Client: What surface does this minibinder cover on its target, Mini-ribonuclease 3 from Urinicoccus?

Target sequence: MEENLNPGLNMAKDGAIALGEIPILTLAYLGDAVYEIMVRSYILDHRTKVAQLHRKSAGMVKAQAQAQGVKKIEDLLTDQEKDYLRRGRNAHPKTRAKNASMNDYRLATGFESLWGYLYLTGQENRLRELFQRMWEENEG

Starting binder: SIEELVKEFEKVHNEGMKKFKNGEIKDDEELMDYYEKMKKIFNKIKEESPDDDESFKRIILKIAIQWVEFAFLLILFYLRNS

This is the structural model for those sequences.
């Protein structure tokens, strides 16, 4: 297996990368894929609960599910995290899911930008914390 | 079939990775085209996969990892000019 992606990740962790040179939608592309890996890993570990949610969303637009998840964590975000969420939400992506509302689509894009930012800057513990809060339910 | 979709996904992934390693990627738009094509195939695999089959869960995770590798190529492409 090739390790070519690790050198790029190490460059980001060394703080040599100029985050301002990376378009916000490119961060969203990264976050889109990283989030999917986290979801699939969670399904392997917590199959009953996540399988129910996965079946419910099998025909649903991903953007709607992400928008709902963001609302659970929005108040937990730092000012910098909110900035990346806002910047992604206000961006105009090249393609759109035709089944999602504009508000859901925008919020999902913001979420993906935030996720990409956190991953690229090596904030793996923060990603796990926010992910857990998105998927955990408070029982009344 | 899911097996044919997985082969198609891997073919696109491997072709894009080879072009990137060889310095043959022209611009970020070409990488985004590879990324979007893989995303489309991945979504079809998810749509057709039974949720309760453990072998499909592992296959889906494997291809999701390959997909994220390509998203990372997009980041590396922008960083190469720095």
């Amino acid at each position: 297996m090739e390790e070519n992606l690790n050198p790029g990740l190490n460059m980001a962790k060394d703080g040599a990368i100029a985050l301002g040179e990376i378009p916000i939608l490119t961060l969203a592309y990264l976050g889109d894929a990283v989030y999917e890996i986290m979801v699939r890993s969670y399904i392997l570990d917590h199959r009953t609960k996540v399988a129910q949610l996965h079946r419910k969303s099998a025909g649903m637009v991903k953007a709607q599910a992400q928008a709902q998840g963001v609302k659970k964590i929005e108040d937990l975000l730092t000012d910098q995290e909110k900035d990346y969420l806002r910047r992604g939400r206000n961006a105009h992506p090249k393609t759109r899911a035709k089944n999602a509302s504009m508000n859901d689509y925008r919020l999902a894009t913001g979420f993906e930008s935030l996720w990409g930012y956190l991953y690229l800057t090596g904030q793996e513990n923060r990603l796990r914390e926010l992910f857990q809060r998105m998927w955990e339910e408070n029982e009344g | 079939s899911i097996e044919e979709l997985v082969k198609e996904f891997e073919k696109v992934h491997n072709e894009g990775m080879k072009k990137f390693k060889n310095g043959e990627i022209k611009d970020d738009e070409e990488l985004m085209d590879y990324y979007e094509k893989m995303k489309k195939i991945f979504n079809k695999i998810k749509e057709e996969s039974p949720d309760d089959d453990e072998s499909f869960k592992r296959i889906i995770l494997k291809i999701a990892i390959q997909w994220v590798e390509f998203a990372f190529l997009l980041i590396l492409f922008y960083l190469r000019n720095s």

Consultant: A mostly helical patch mixing hydrophobic and charged side chains. Every structure and outcome here is computed, so each verdict comes from a prediction rather than an assay.

Client: The first trial makes the mutation L61G in the binder's third helix. What does Leu61 touch, and what happens?

Consultant: The starting design has no reliable pose, so its contacts are unknown. The mutation is predicted to weaken binding. Glycine may destabilize the helix.

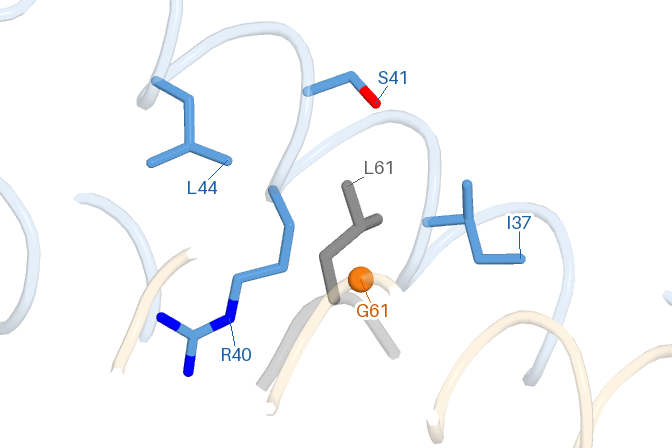
L61G, with the old side chain gray, the new residue orange, and target Ile37, Arg40, Ser41 and Leu44 blue. Each close-up shows one of several predicted models, with close polar atoms joined by dashes; the text counts only contacts that most of the models share.

Client: What about K39Y, in the binder's second helix?

Consultant: Predicted binding weakens. Neither version docks convincingly, so contacts offer no explanation.

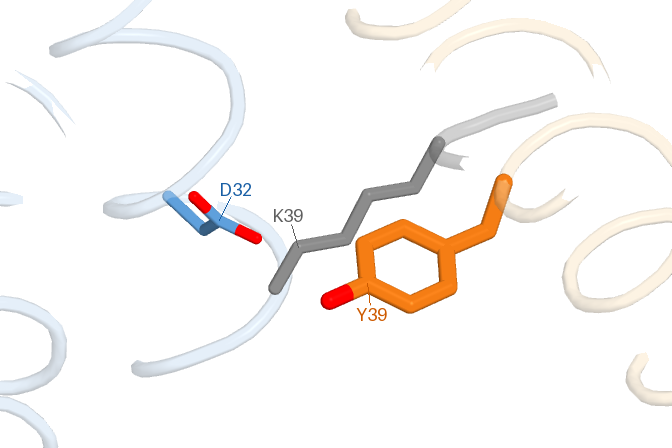
K39Y beside target Asp32.

Client: And K46Y, further along that helix?

Consultant: Binding is predicted to stay about the same, and the pose remains uncertain.

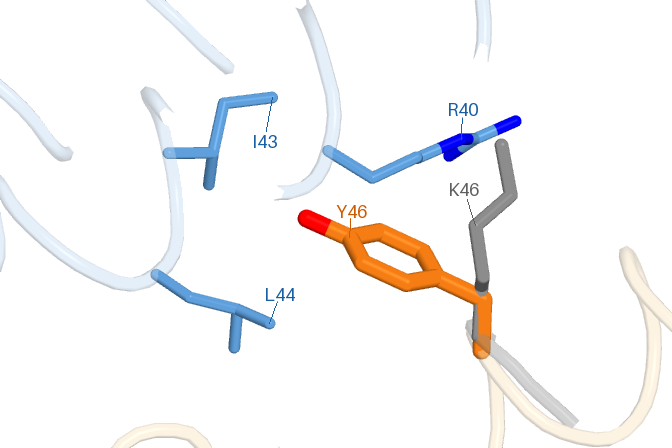
K46Y, with the old binder overlaid on the new pose, near target Arg40, Ile43 and Leu44.

Client: Suppose E54W, L76Y and Y78L come together in helix 3?

Consultant: They are predicted to weaken binding. With no dependable pose, none can be singled out.

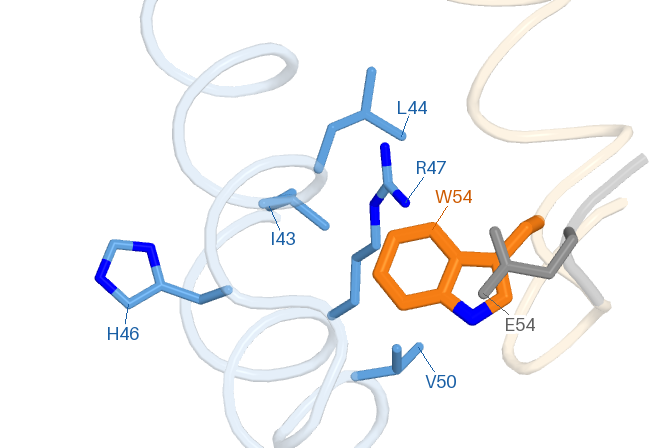
E54W with target Ile43, Leu44, His46, Arg47 and Val50.

Client: How does I65A fare, in the same helix?

Consultant: Trimming that side chain makes little predicted difference, and the binder's placement stays unresolved.

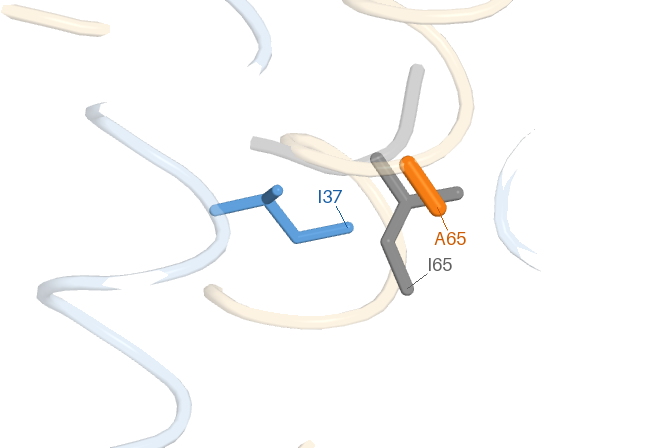
I65A near target Ile37.

Client: Back in helix 2, what of K39M?

Consultant: Like tyrosine, methionine is predicted to weaken binding. Both remove a positive charge, which may matter, though no trustworthy pose supports that here. The starting design remains the incumbent, the best so far.

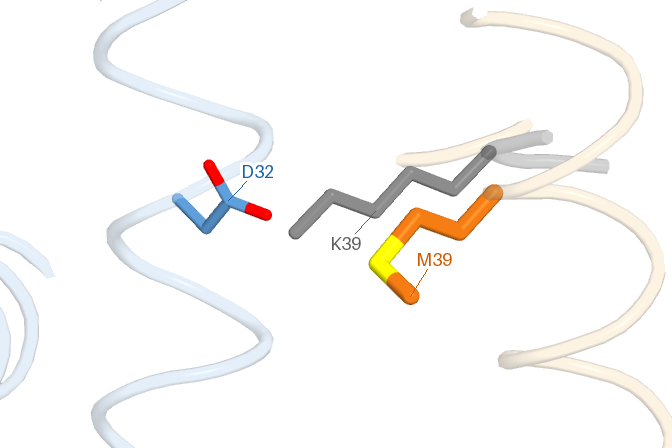
K39M beside target Asp32.

Client: What does V68R do in helix 3?

Consultant: Val68 has no assignable partners. Arginine is predicted to strengthen binding, and this design becomes the incumbent. A defined pose emerges, with Arg68 lying against target Ala33, Val34, Ile37 and Tyr119. Its long hydrocarbon stem probably covers surface beyond valine's reach, while its polar tip suits the tyrosine hydroxyl.

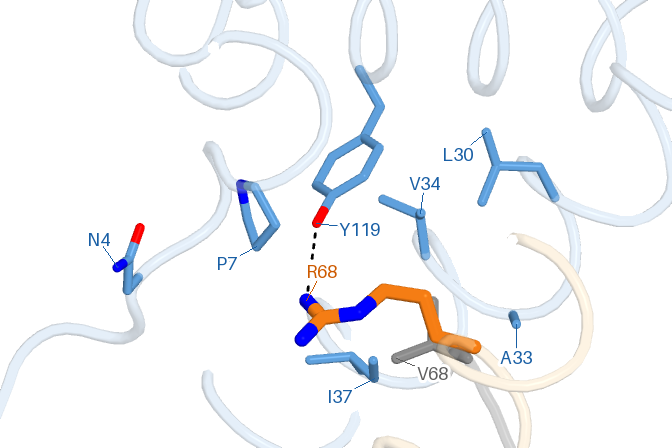
V68R among target residues including Ala33, Val34, Ile37 and Tyr119.

Client: Binder Leu61 now rests against target Ile37 and Arg40. What follows from L61S?

Consultant: Weaker binding is predicted, so leucine stays. Serine only grazes target Arg40 and Leu44, although binder Leu79 gains contact with target Ile22. Taken with glycine, this suggests the position needs a bulky, helix-friendly side chain.

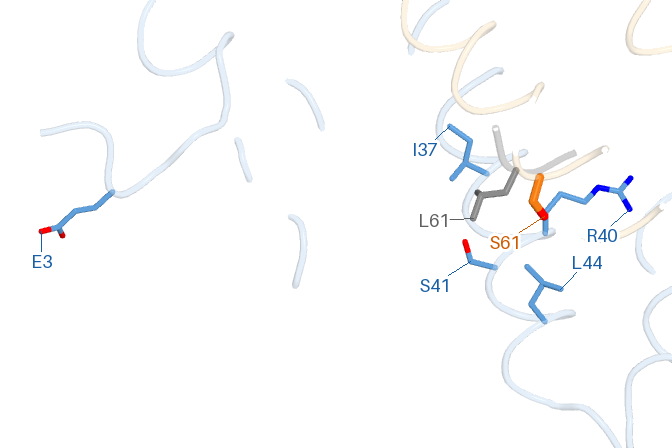
L61S with target Ile37, Arg40, Ser41 and Leu44.

Client: A helical turn away, binder Lys57 just brushes target Leu44. How about K57Q?

Consultant: This mutation is predicted to strengthen binding and joins the incumbent. Gln57 hydrogen-bonds to target Arg40 and nestles against Ile43 and Leu44. Binder Ala64 and Leu79 also pick up target Glu36 and Ile22, respectively. A neutral amide plausibly suits the neighboring arginine better than another positive charge.

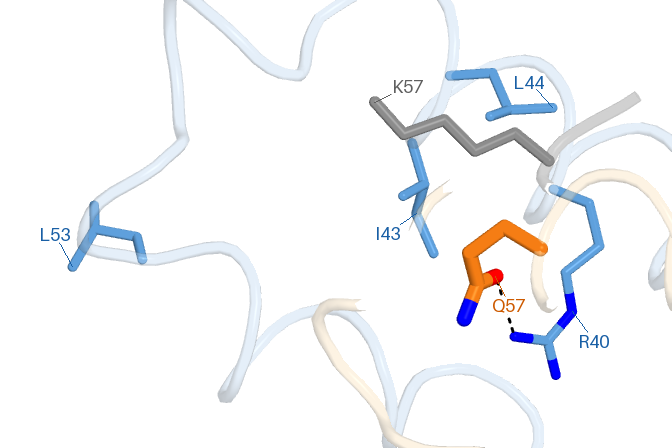
K57Q with target Arg40, Ile43, Leu44 and Leu53.

Client: Next come K46Q, D51P and R58E together. What do they replace, and with what result?

Consultant: Lys46 forms a salt bridge with target Glu36, loop residue Asp51 meets target Ala58, and Arg58 in helix 3 leans on target Leu44. Predicted binding hardly moves, so the incumbent stands. Gln46 hydrogen-bonds to target Arg40, Pro51 has no stable partner, and Glu58 still meets Leu44. Gains and losses may cancel.

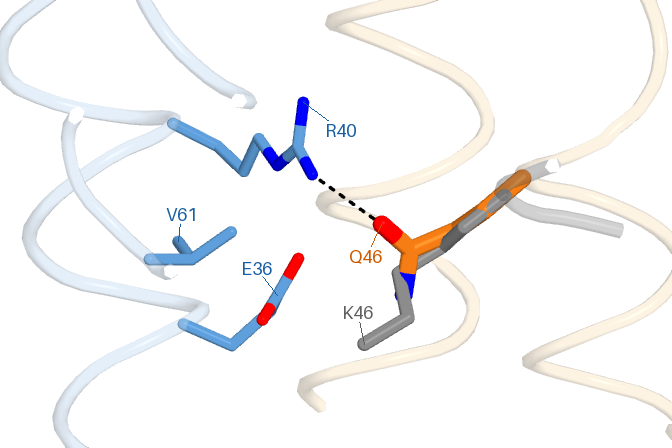
K46Q with target Glu36, Arg40 and Val61.

Client: What about combining K46Y, W67L and F72L?

Consultant: Lys46 again starts paired with target Glu36. In helix 3, Trp67 covers target Asp32 and Ala33, and Phe72 meets target Gly8 and Leu120. The combination is predicted to strengthen binding, and all three carry forward. Tyr46 hydrogen-bonds to target Arg40, Leu67 skims target Ala33, and Leu72 settles against target Leu30 and Tyr119. Smaller side chains may seat the helix better, but the credit belongs to the set.

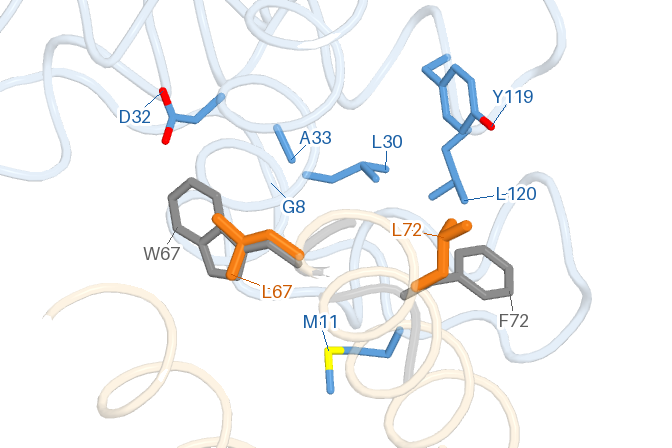
F72L and W67L with target Gly8, Leu30, Asp32, Ala33, Tyr119 and Leu120.

Client: And D51E with L72V and L79F?

Consultant: Asp51 now grazes target Arg55, Leu72 holds target Leu30 and Tyr119, and Leu79, late in helix 3, contacts target Ala18 and Ile22. These mutations are predicted to weaken binding and are dropped. Glu51 reaches target His54 and Phe79 meets target Ile17 and Ile22, but Val72 only brushes target Pro7 and Leu30. Hydrogen bonds from binder Tyr46 to target Arg40 and binder Arg68 to target Tyr119 disappear. Poorer packing at position 72 is one possible cause.

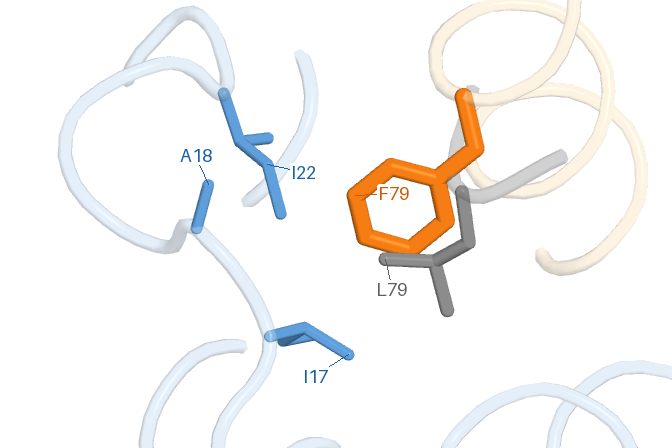
L79F with target Ile17, Ala18 and Ile22.

Client: What if D51G alone removes the loop side chain that grazes target Arg55?

Consultant: Binding is predicted to be essentially unchanged, leaving the incumbent in place. Glycine makes no lasting contact, suggesting the aspartate contributes little.

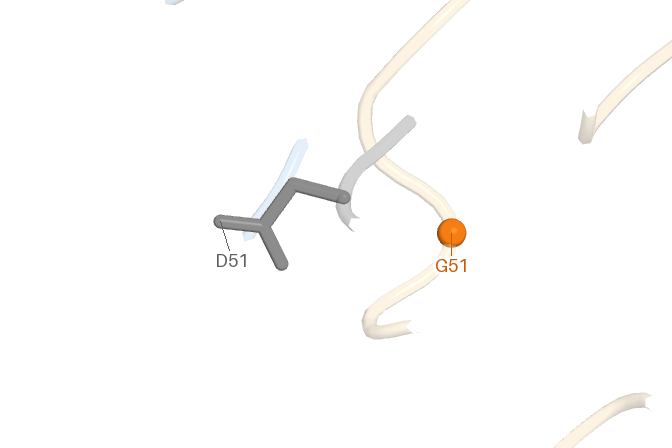
D51G, with the old binder overlaid on the new pose and no target residue close enough to draw.

Client: How do E36L, D51W and I75V do together?

Consultant: Binder Glu36, in helix 2, hydrogen-bonds to target Tyr29. Asp51 skims target Arg55, and Ile75, in helix 3, sits among target Ile22, Thr26, Leu30 and Leu120. The prediction is for similar binding, so none is kept. Leu36 scarcely reaches Tyr29, and Val75 retains only Ile22 and Leu120. Trp51 lies against target Arg40 and His54, perhaps compensating.

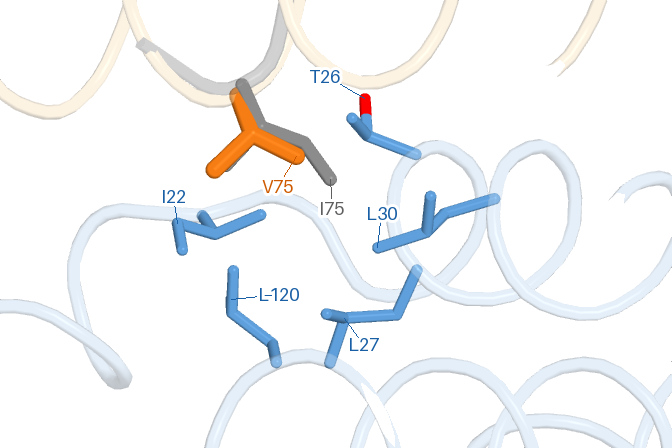
I75V with target Ile22, Thr26, Leu27, Leu30 and Leu120.

Client: What happens with E36F, F42Y and D52A?

Consultant: Beforehand, binder Glu36 bonds to target Tyr29, Phe42 in helix 2 touches the target's Glu36, and loop residue Asp52 brushes target Gln52 and Arg55. Predicted binding holds level, and the incumbent stays. Phe36 rests on Tyr29, Tyr42 adds a hydrogen bond to target Glu36, and Ala52 meets target His54. Losing binder Tyr46's bond to target Arg40 may offset these gains.

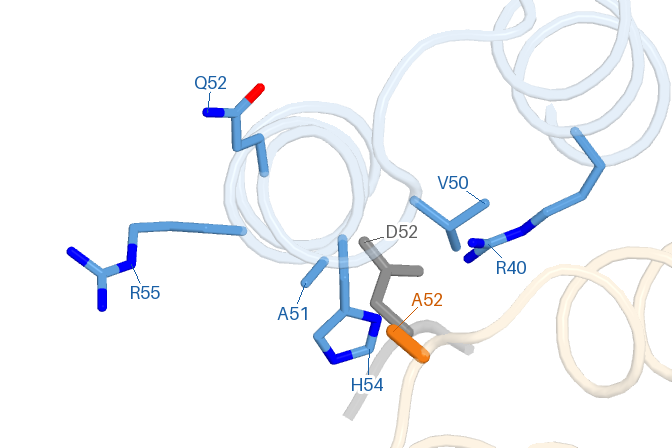
D52A with target residues including Gln52, His54 and Arg55.

Client: The incumbent's Tyr46 hydrogen-bonds to target Arg40. What does Y46E bring?

Consultant: No appreciable change in binding is predicted, so tyrosine remains. Glutamate forms a salt bridge with Arg40 but also approaches target Glu36, so attraction and repulsion may balance.

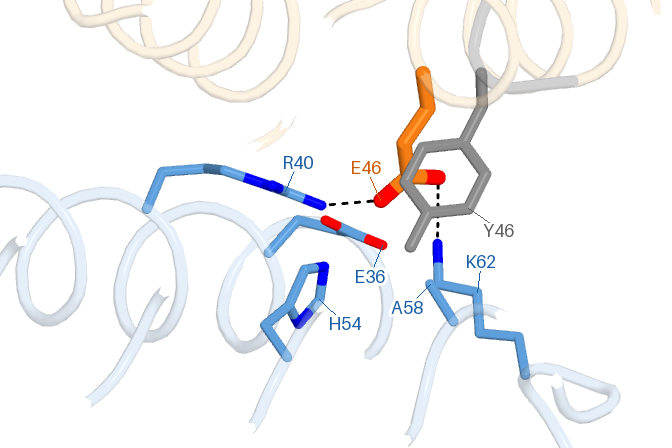
Y46E with target Glu36, Arg40, His54, Ala58 and Lys62.

Client: Which design comes out best overall?

Consultant: The one carrying V68R, K57Q, K46Y, W67L and F72L. It has a confidently modelled interface and is predicted to bind far more strongly than the start.

Final binder: SIEELVKEFEKVHNEGMKKFKNGEIKDDEELMDYYEKMKKIFNKIYEESPDDDESFQRIILKIAIQLREFALLLILFYLRNS

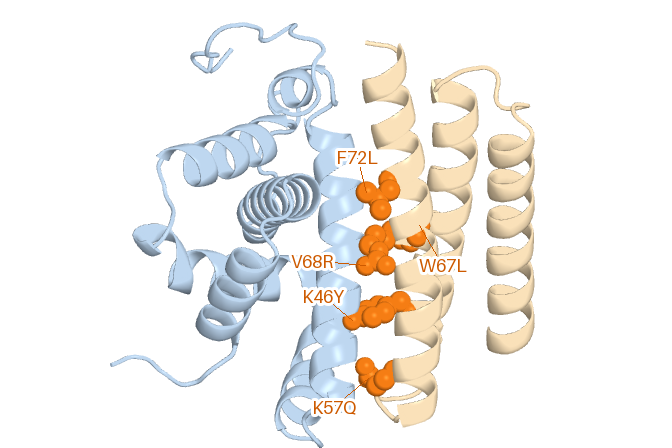
The final complex, with the target pale blue, the binder pale orange and the side chains that differ from the start as orange spheres.

Client: So what does this target want from a binder?

Consultant: The predictions favor a largely hydrophobic helix 3 with well-placed polar groups. The clearest evidence supports binder Arg68, which lies across target Val34 and Ile37 and hydrogen-bonds to Tyr119; neutral Gln57, bonding to target Arg40; and bulky Leu61 against target Ile37. Further along, binder Leu72, Ile75 and Leu79 cover the patch around target Ile22, Leu30 and Tyr119, though their individual contributions are not isolated.

From helix 2, binder Tyr35 and Glu36 hydrogen-bond to target Tyr29, and Lys39 pairs with target Asp32. Binder position 46 accepts tyrosine or glutamate as a partner for target Arg40, and loop position 51 appears tolerant.

The predictions argue against shrinking binder Leu61, swapping Lys39 for a large uncharged residue, or keeping lysine at position 57. More tentatively, they discourage shortening Leu72 to valine.